Scientist: How does a small helical binder hold on to a surface where charged and polar side chains lie among hydrophobic ones? Covering a polar group costs it its water, so the binder has to offer something in return. The target is the ElaA protein from Aliiglaciecola, and the binder is a 66-residue minibinder.

The target sequence is: MDYCFYSFADLNLSQLYQILRLRQQVFMLEQKSFYEDIDNLDQQAQHLCVISADKQLMAYARLRFIEQLEPKTAYAKIERVVVDPNARGKKLAAKMMDKLLEHAAAEFGITQCSLSAQVDVADFYAKWGFKACGDVYDDGGIDHVDMELRRDI

The starting binder is: QSLEERIAELSKQAAAILEKHGIEYKSLEPSEESVLLLRKNFYKFNSEEDKVIMRLIVAMLKKMDQ

A model of the two together, with the target as the first chain:
């Protein structure tokens, strides 16, 4: 499995199609979570693709950087974490988390991260030190909670 | 390397990137205007350019927070 980061501009049409197909297959068709998946934020994101030897997209995550001007800081947001149903049980999501946090820190100097976790899988993200913050809320018909990772440098 | 030296180095690289893409700008001094300009054009940059631009934004935010 190759773990590859792409800017939006470096994605070709086939790669973009595979990303969007995988997100639709899992979130909408499998999980029945009906929300605006294509939200005009892909253009500003880093795209982590997990690619098999056969050049098939097996897992994906979106990494966005968010600037705040009050206070003046930047943090990473991990979104759209998804694994092809046929690639589950291979710890791909866990390795993606390692790669996402390493990439943000090593390449961009960003060590603060957030995400919105489905409540049923929030314990998964806690393994990297993410902590729940705020109230549980509904998103696309599934309960979610925001989680944050803050790391002293 | 001081924060000021890092900003100066990244700004030279960013200026070349902006010019390559035909993006007009007045200044790359640390400011809200500079951050917003760089951010709104982010979708145009390839993976190598993204690193320079985002590192510059982070450095600008740190300088502005001093």
């Amino acid at each position: 499995m190759d773990y590859c980061f792409y800017s939006f501009a470096d994605l070709n049409l086939s790669q973009l199609y595979q990303i969007l197909r995988l997100r639709q297959q899992v979130f909408m068709l499998e999980q029945k979570s009906f929300y605006e998946d294509i939200d005009n934020l892909d253009q500003q994101a880093q795209h982590l693709c997990v690619i098999s030897a056969d050049k098939q997209l097996m897992a994906y995550a979106r990494l966005r950087f968010i600037e705040q001007l009050e206070p003046k800081t930047a943090y990473a947001k991990i979104e759209r974490v998804v694994v092809d149903p046929n690639a589950r049980g291979k710890k791909l999501a866990a390795k993606m988390m390692d790669k996402l946090l390493e990439h943000a820190a090593a390449e961009f100097g960003i060590t603060q991260c957030s995400l919105s976790a489905q409540v049923d899988v929030a314990d998964f993200y806690a393994k990297w030190g993410f902590k729940a913050c705020g109230d549980v809320y509904d998103d696309g018909g599934i309960d979610h909670v925001d989680m944050e990772l803050r790391r002293d440098i | 390397q001081s924060l000021e030296e890092r900003i100066a180095e990244l700004s030279k690289q960013a200026a070349a990137i902006l010019e390559k893409h035909g993006i007009e700008y007045k200044s790359l001094e640390p400011s809200e205007e500079s951050v917003l300009l760089l951010r709104k054009n982010f979708y145009k940059f390839n993976s190598e350019e993204d690193k320079v631009i985002m590192r510059l934004i982070v450095a600008m935010l740190k300088k502005m927070d001093q």

Colleague: Every structure and outcome here comes from computation, and none from a lab measurement.

Scientist: Binder R39, on helix 2, forms a salt bridge with target E67 and a hydrogen bond to the backbone of target F65. Does R39→E damage binding?

Colleague: It does; predicted binding suffers badly. The candidate has no reliable placement on the target, so its contacts can't be read. Putting a negative charge beside target E67 probably turns attraction into repulsion. The starting binder remains the working design.

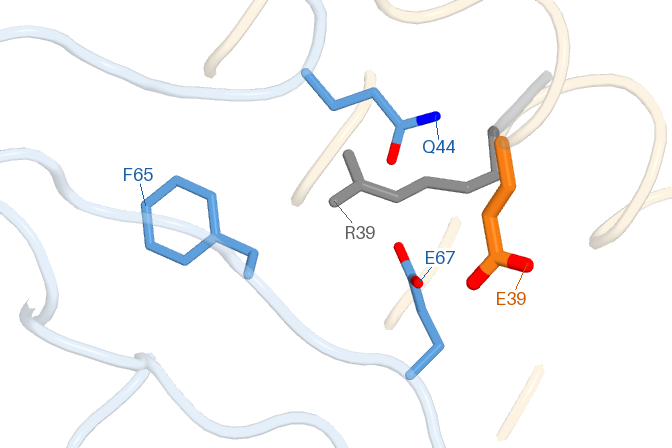
R39→E laid onto the earlier pose near target Q44, F65 and E67, with the old side chain gray, the new one orange and target residues blue. Throughout, dashed lines are the polar contacts of just the one model drawn; the text goes by what most predictions agree on, which may be fewer bonds.

Scientist: Binder V35, also on helix 2, only grazes target E67. Where does V35→I belong: stronger binder, weaker binder or no change?

Colleague: Stronger binder, as predicted. Isoleucine still only grazes that glutamate, while binder L61 gains contact with target A74. The extra carbon may adjust how the helices sit, though the local contacts don't explain the gain. I35 joins the working design.

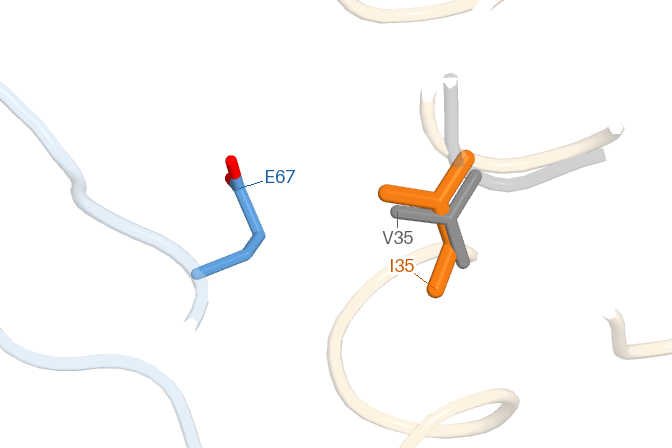
V35→I beside target E67.

Scientist: Binder D65, at the end of helix 3, rests against target K72. Is D65→N expected to increase affinity?

Colleague: No; a large decrease is expected, and no dependable bound arrangement emerges. Losing a negative charge near a lysine could matter, but without a pose that is only a guess. We keep D65.

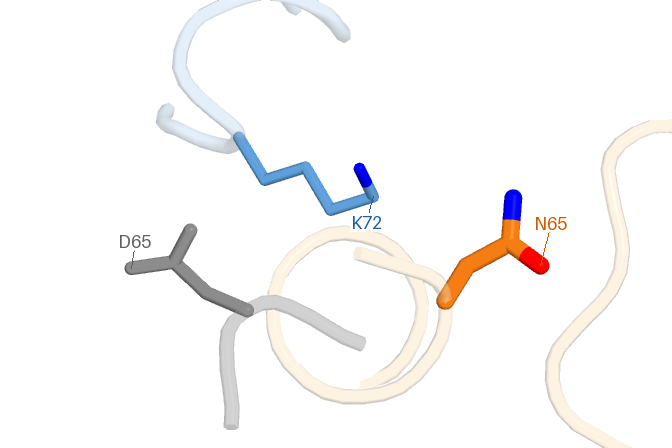
D65→N laid onto the earlier pose beside target K72.

Scientist: Its neighbour, binder M64, also leans on target K72. Is M64→N likely to be harmful?

Colleague: Yes, the prediction is that it is very harmful. Asparagine still touches the lysine, but binder D65 no longer does. Methionine's long nonpolar chain plausibly suits the lysine's hydrocarbon stem better than a short amide, and M64 stays.

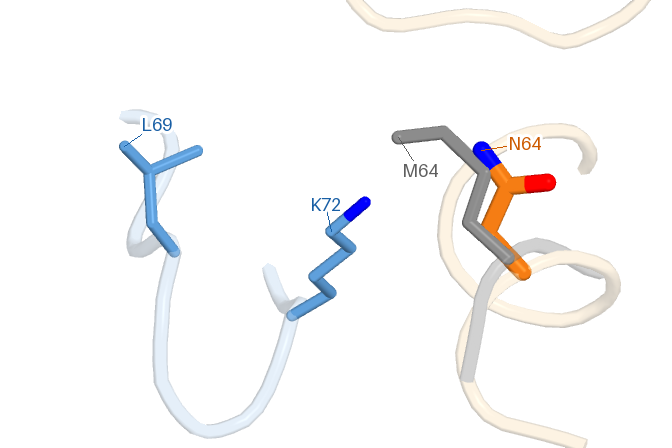
M64→N with target L69 and K72.

Scientist: Binder D50, on helix 3, hydrogen-bonds to target Q46. Weaker or stronger with D50→Q?

Colleague: Stronger, by prediction. Glutamine keeps that bond. Binder R55 now lies against target E107 and F108, while binder L61 loses contact with target E67 and A74. A longer, neutral side chain may reach the same partner while letting the helix settle differently. Q50 is carried forward with I35.

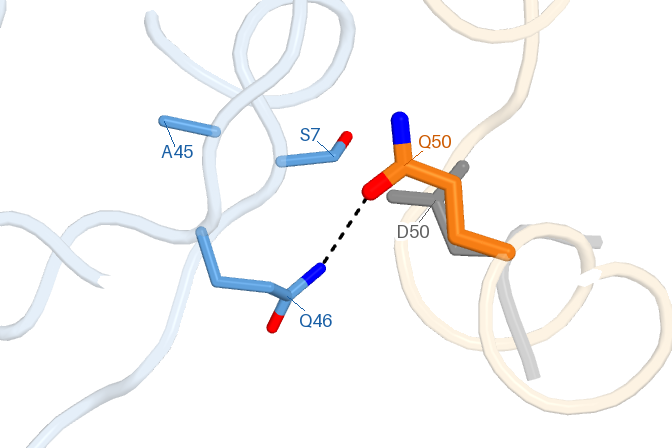
D50→Q with target S7, A45 and Q46.

Scientist: Besides those contacts, binder R55 on helix 3 hydrogen-bonds to the backbone of target E107. Does R55→K hurt binding?

Colleague: It doesn't; computed binding is about the same. Lysine loses the hydrogen bond and only brushes target E107 and F108, which suggests that the arginine's close contacts add little here. With nothing gained, R55 remains.

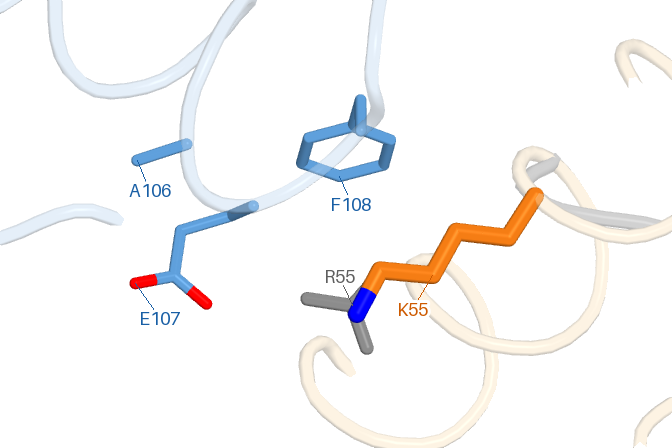
R55→K with target A106, E107 and F108.

Scientist: Binder I57, on helix 3, makes glancing contact with target E67. Would you class I57→Y as stronger, weaker or unchanged?

Colleague: Much weaker in the prediction. Tyrosine presses against target E67, and binder M54 picks up target E67 and I110. However, binder I35 loses its contact with target E67, and binder R55 its packing against target E107. The bulky ring may displace its neighbours, so the working design keeps I57.

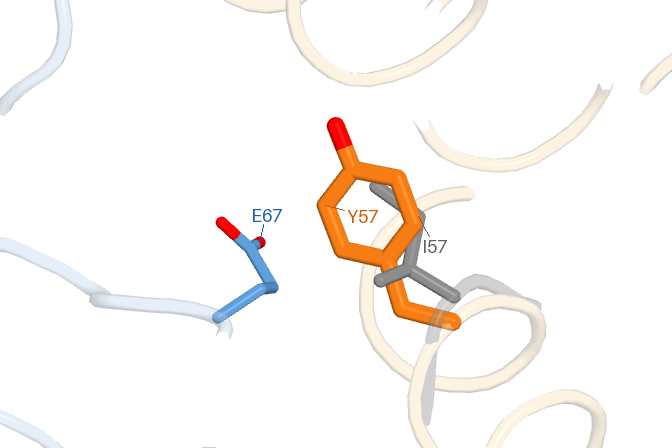
I57→Y beside target E67.

Scientist: Binder K51, on helix 3, lies across target E107 and F108 and forms a salt bridge with the glutamate. Should we expect higher affinity from K51→H?

Colleague: No; lower affinity is expected. Histidine touches both residues, but a hydrogen bond to target E107 replaces the salt bridge. Being mostly neutral, it probably can't match lysine's attraction to the carboxylate. K51 is retained.

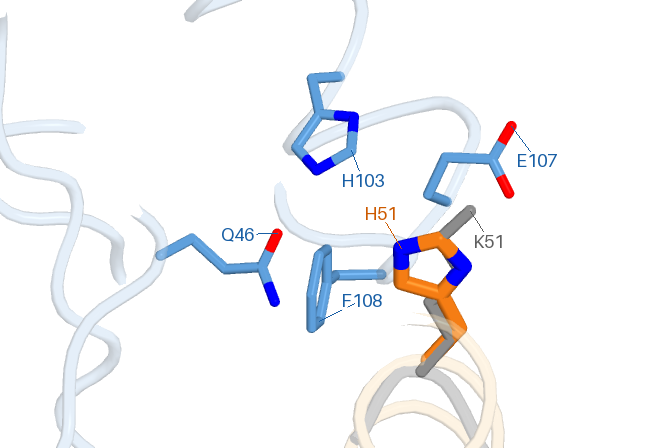
K51→H with target Q46, H103, E107 and F108.

Scientist: Binder E32, on helix 2, sits against L69 in a target loop. Is E32→D likely to do harm?

Colleague: Yes, binding is predicted to weaken. Aspartate keeps that contact and even adds a salt bridge to target K72, while binder L61 gains target A74. The contacts don't explain the loss, and they show that an added salt bridge needn't mean a better candidate. E32 stays.

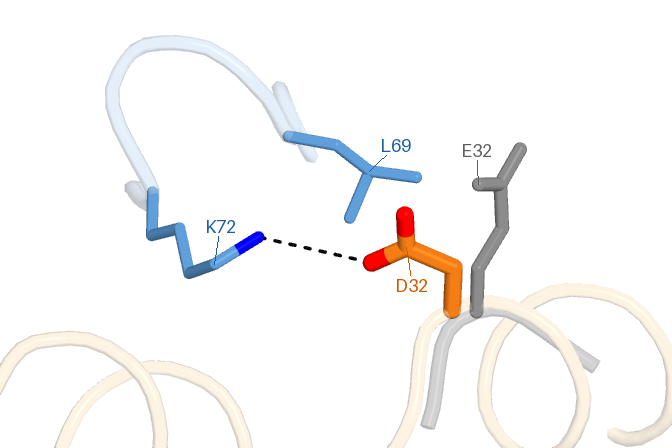
E32→D with target L69 and K72.

Scientist: Back to binder R39, with its bridge to target E67 and its bond to the backbone of target F65. Is the binder weaker or stronger with R39→K?

Colleague: Neither, as modelled. Lysine reproduces both interactions and still lies along the glutamate. A flexible chain with a positive tip seems to be enough, whichever residue supplies it. The working design keeps arginine.

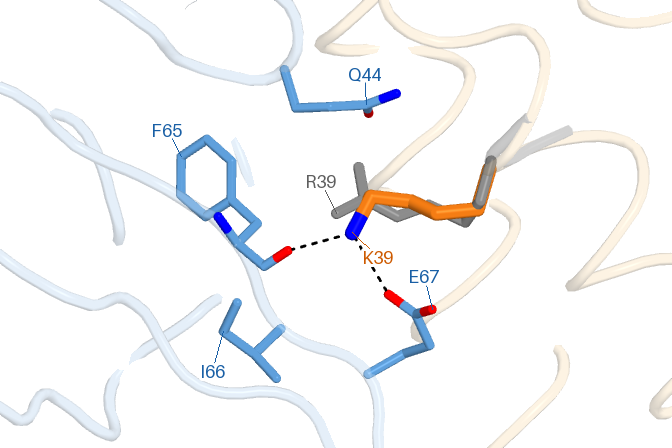
R39→K with target Q44, F65, I66 and E67.

Scientist: Suppose a ring replaces that arginine against target F65 and E67. Does R39→Y damage binding?

Colleague: It does; modelled binding falls sharply. Tyrosine hydrogen-bonds to the backbone of target F65 and touches target E67, but the salt bridge is gone. Binder F42 also loses target Q44, binder F45 its backbone bond to target S7, and binder R55 its packing against target E107. Apparently a hydrogen bond can't stand in for the charge, and the ring may disturb the wider fit. R39 stays.

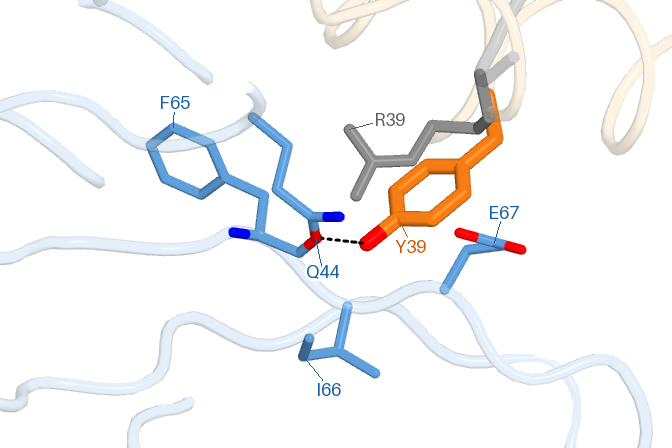
R39→Y with target Q44, F65, I66 and E67.

Scientist: Binder F42, on helix 2, rests on target Q44. Which bin does F42→L fall into: stronger, weaker or no change?

Colleague: Weaker, according to the prediction. Leucine still meets target Q44, and binder R39 gains hydrogen bonding to that residue. A flat aromatic face may cover the glutamine better than a branched chain does. We keep F42.

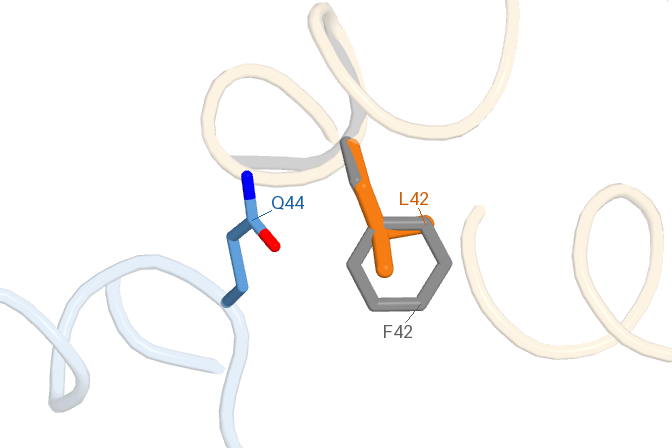
F42→L beside target Q44.

Scientist: Take binder K51 again, paired with target E107 and lying against target F108. Is K51→N expected to raise affinity?

Colleague: No; a drop is expected. Asparagine hydrogen-bonds to the side chain and backbone of target E107 and still touches target F108. As with histidine, neutral hydrogen bonding seems a poor exchange for a salt bridge, so lysine remains.

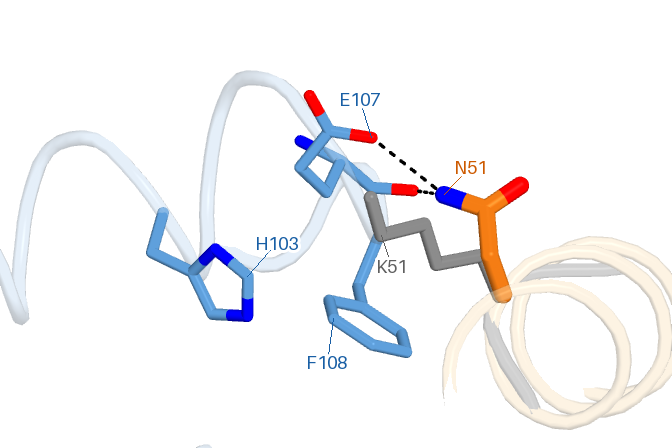
K51→N with target H103, E107 and F108.

Scientist: Binder S47, at the start of helix 3, hydrogen-bonds to target Q46 and, through its backbone, to target S7 and D10. Is S47→M likely to be harmful?

Colleague: No, it is predicted to help. Methionine keeps only the backbone bond to target D10, but it spreads over target F5, Y6 and Q46. Binder Q50 gains contact with target S7, and binder L61 with target E67 and A74, while binder R55 loses its packing against target E107 and F108. Covering the aromatic patch probably outweighs the lost hydrogen bonding. M47 enters the working design.

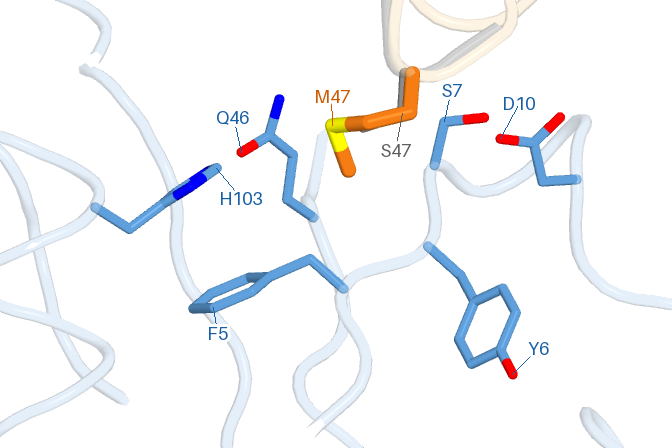
S47→M with target F5, Y6, S7, D10, Q46 and H103.

Scientist: Binder L61, on helix 3, now nestles among target E67, K72, T73 and A74. Weaker or stronger with L61→A?

Colleague: Far weaker, as computed. Alanine reaches only target K72. Leucine appears to fill the space beside this loop and its flanking strands, which a methyl group leaves largely empty. L61 stays.

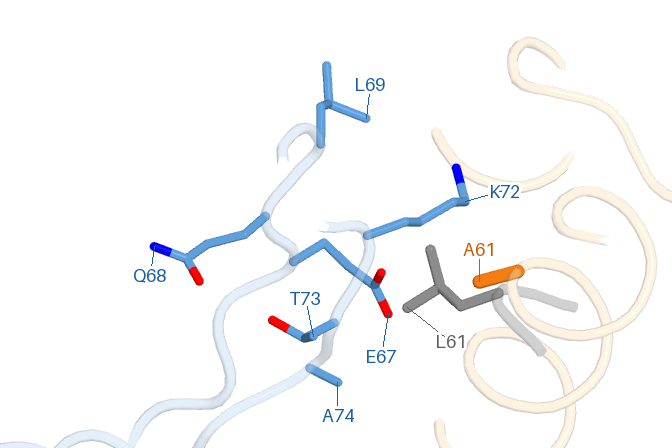
L61→A with target E67, Q68, L69, K72, T73 and A74.

Scientist: Binder R39 still engages target E67 and the backbone of target F65. Does R39→F impair binding?

Colleague: It does; predicted binding suffers greatly. Phenylalanine touches both residues but forms neither the salt bridge nor the hydrogen bond. Binder I57 and L61 lose target E67, and contact with target S7 passes from binder Q50 to M47. Nonpolar bulk seems unable to replace the charge, so we keep R39.

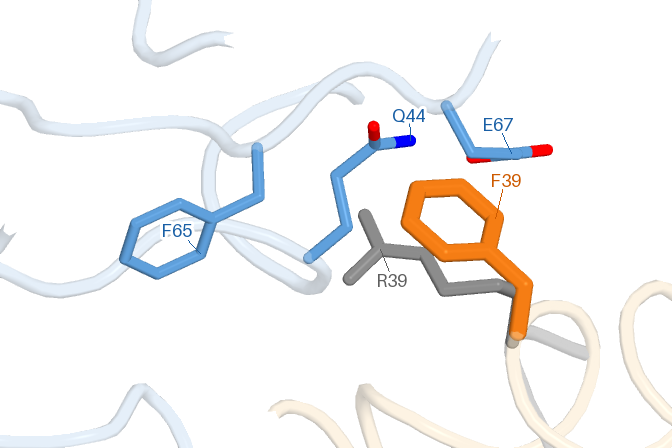
R39→F with target Q44, F65 and E67.

Scientist: Binder D65 still lies against target K72. With Q50 and M47 now present, how does D65→N sort: stronger, weaker or no change?

Colleague: Essentially no change is predicted. Asparagine stays against target K72 and hydrogen-bonds to its backbone. The same substitution fares far worse in the earlier background, so the negative charge can't be a general requirement. The intervening substitutions may make the interface more tolerant, or the earlier result may reflect its uncertain pose. D65 remains.

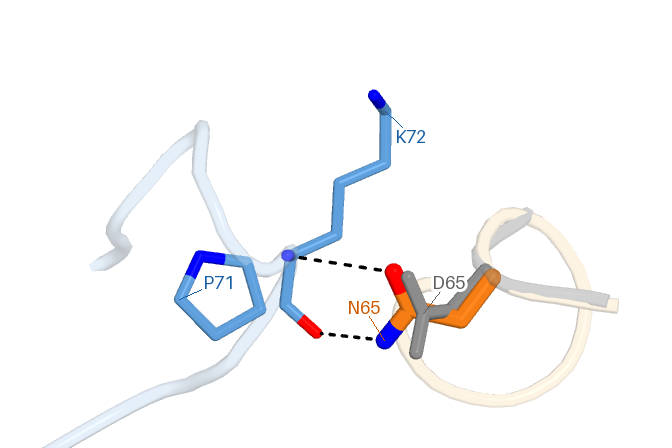
D65→N with target P71 and K72.

Scientist: What about a branched chain in place of binder R39, the partner of target E67 and F65? Is R39→I expected to increase affinity?

Colleague: No; a large decrease is expected. Isoleucine touches target E67 with neither polar interaction. Binder M54 gains target I110, and binder R55 gains target F108 and a bond to the backbone of target A106, but binder Q50 loses target S7 and binder I57 loses target E67. The missing positive charge again looks like the cause, and R39 stays.

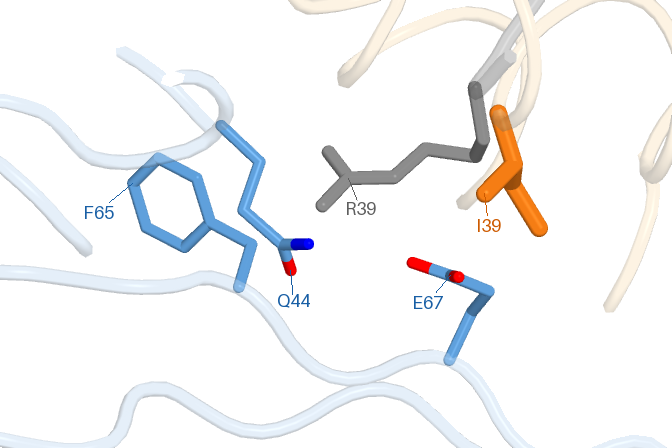
R39→I with target Q44, F65 and E67.

Scientist: Which design comes out best overall?

Colleague: The one carrying V35→I, D50→Q and S47→M. It is predicted to bind far better than the starting binder, and its interface is modelled with confidence.

Its sequence is: QSLEERIAELSKQAAAILEKHGIEYKSLEPSEESILLLRKNFYKFNMEEQKVIMRLIVAMLKKMDQ

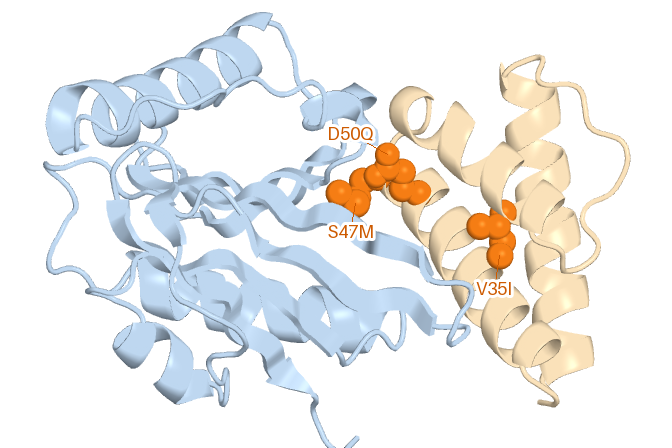
The whole final complex, with the target pale blue, the binder pale orange and the substituted side chains I35, M47 and Q50 as orange spheres.

Scientist: So what does this target want from a binder?

Colleague: The predictions favor positive side chains facing its glutamates: arginine or lysine at binder position 39 for target E67, and lysine at 51 for target E107. Around those, they favor substantial nonpolar side chains, with binder M47 over target F5 and Y6, F42 on target Q44, and L61 and M64 by target K72. Glutamine is preferred to aspartate at binder position 50, facing target Q46. Binder I35 and E32 are also favored, for reasons the contacts leave unclear. Binder position 55 tolerates lysine, whereas 65 accepts asparagine only in the later background.

They argue against acidic or uncharged replacements at binder position 39, trading the salt bridge at 51 for hydrogen bonds, shrinking the side chains at 32, 42, 61 or 64, and putting a bulky tyrosine at 57.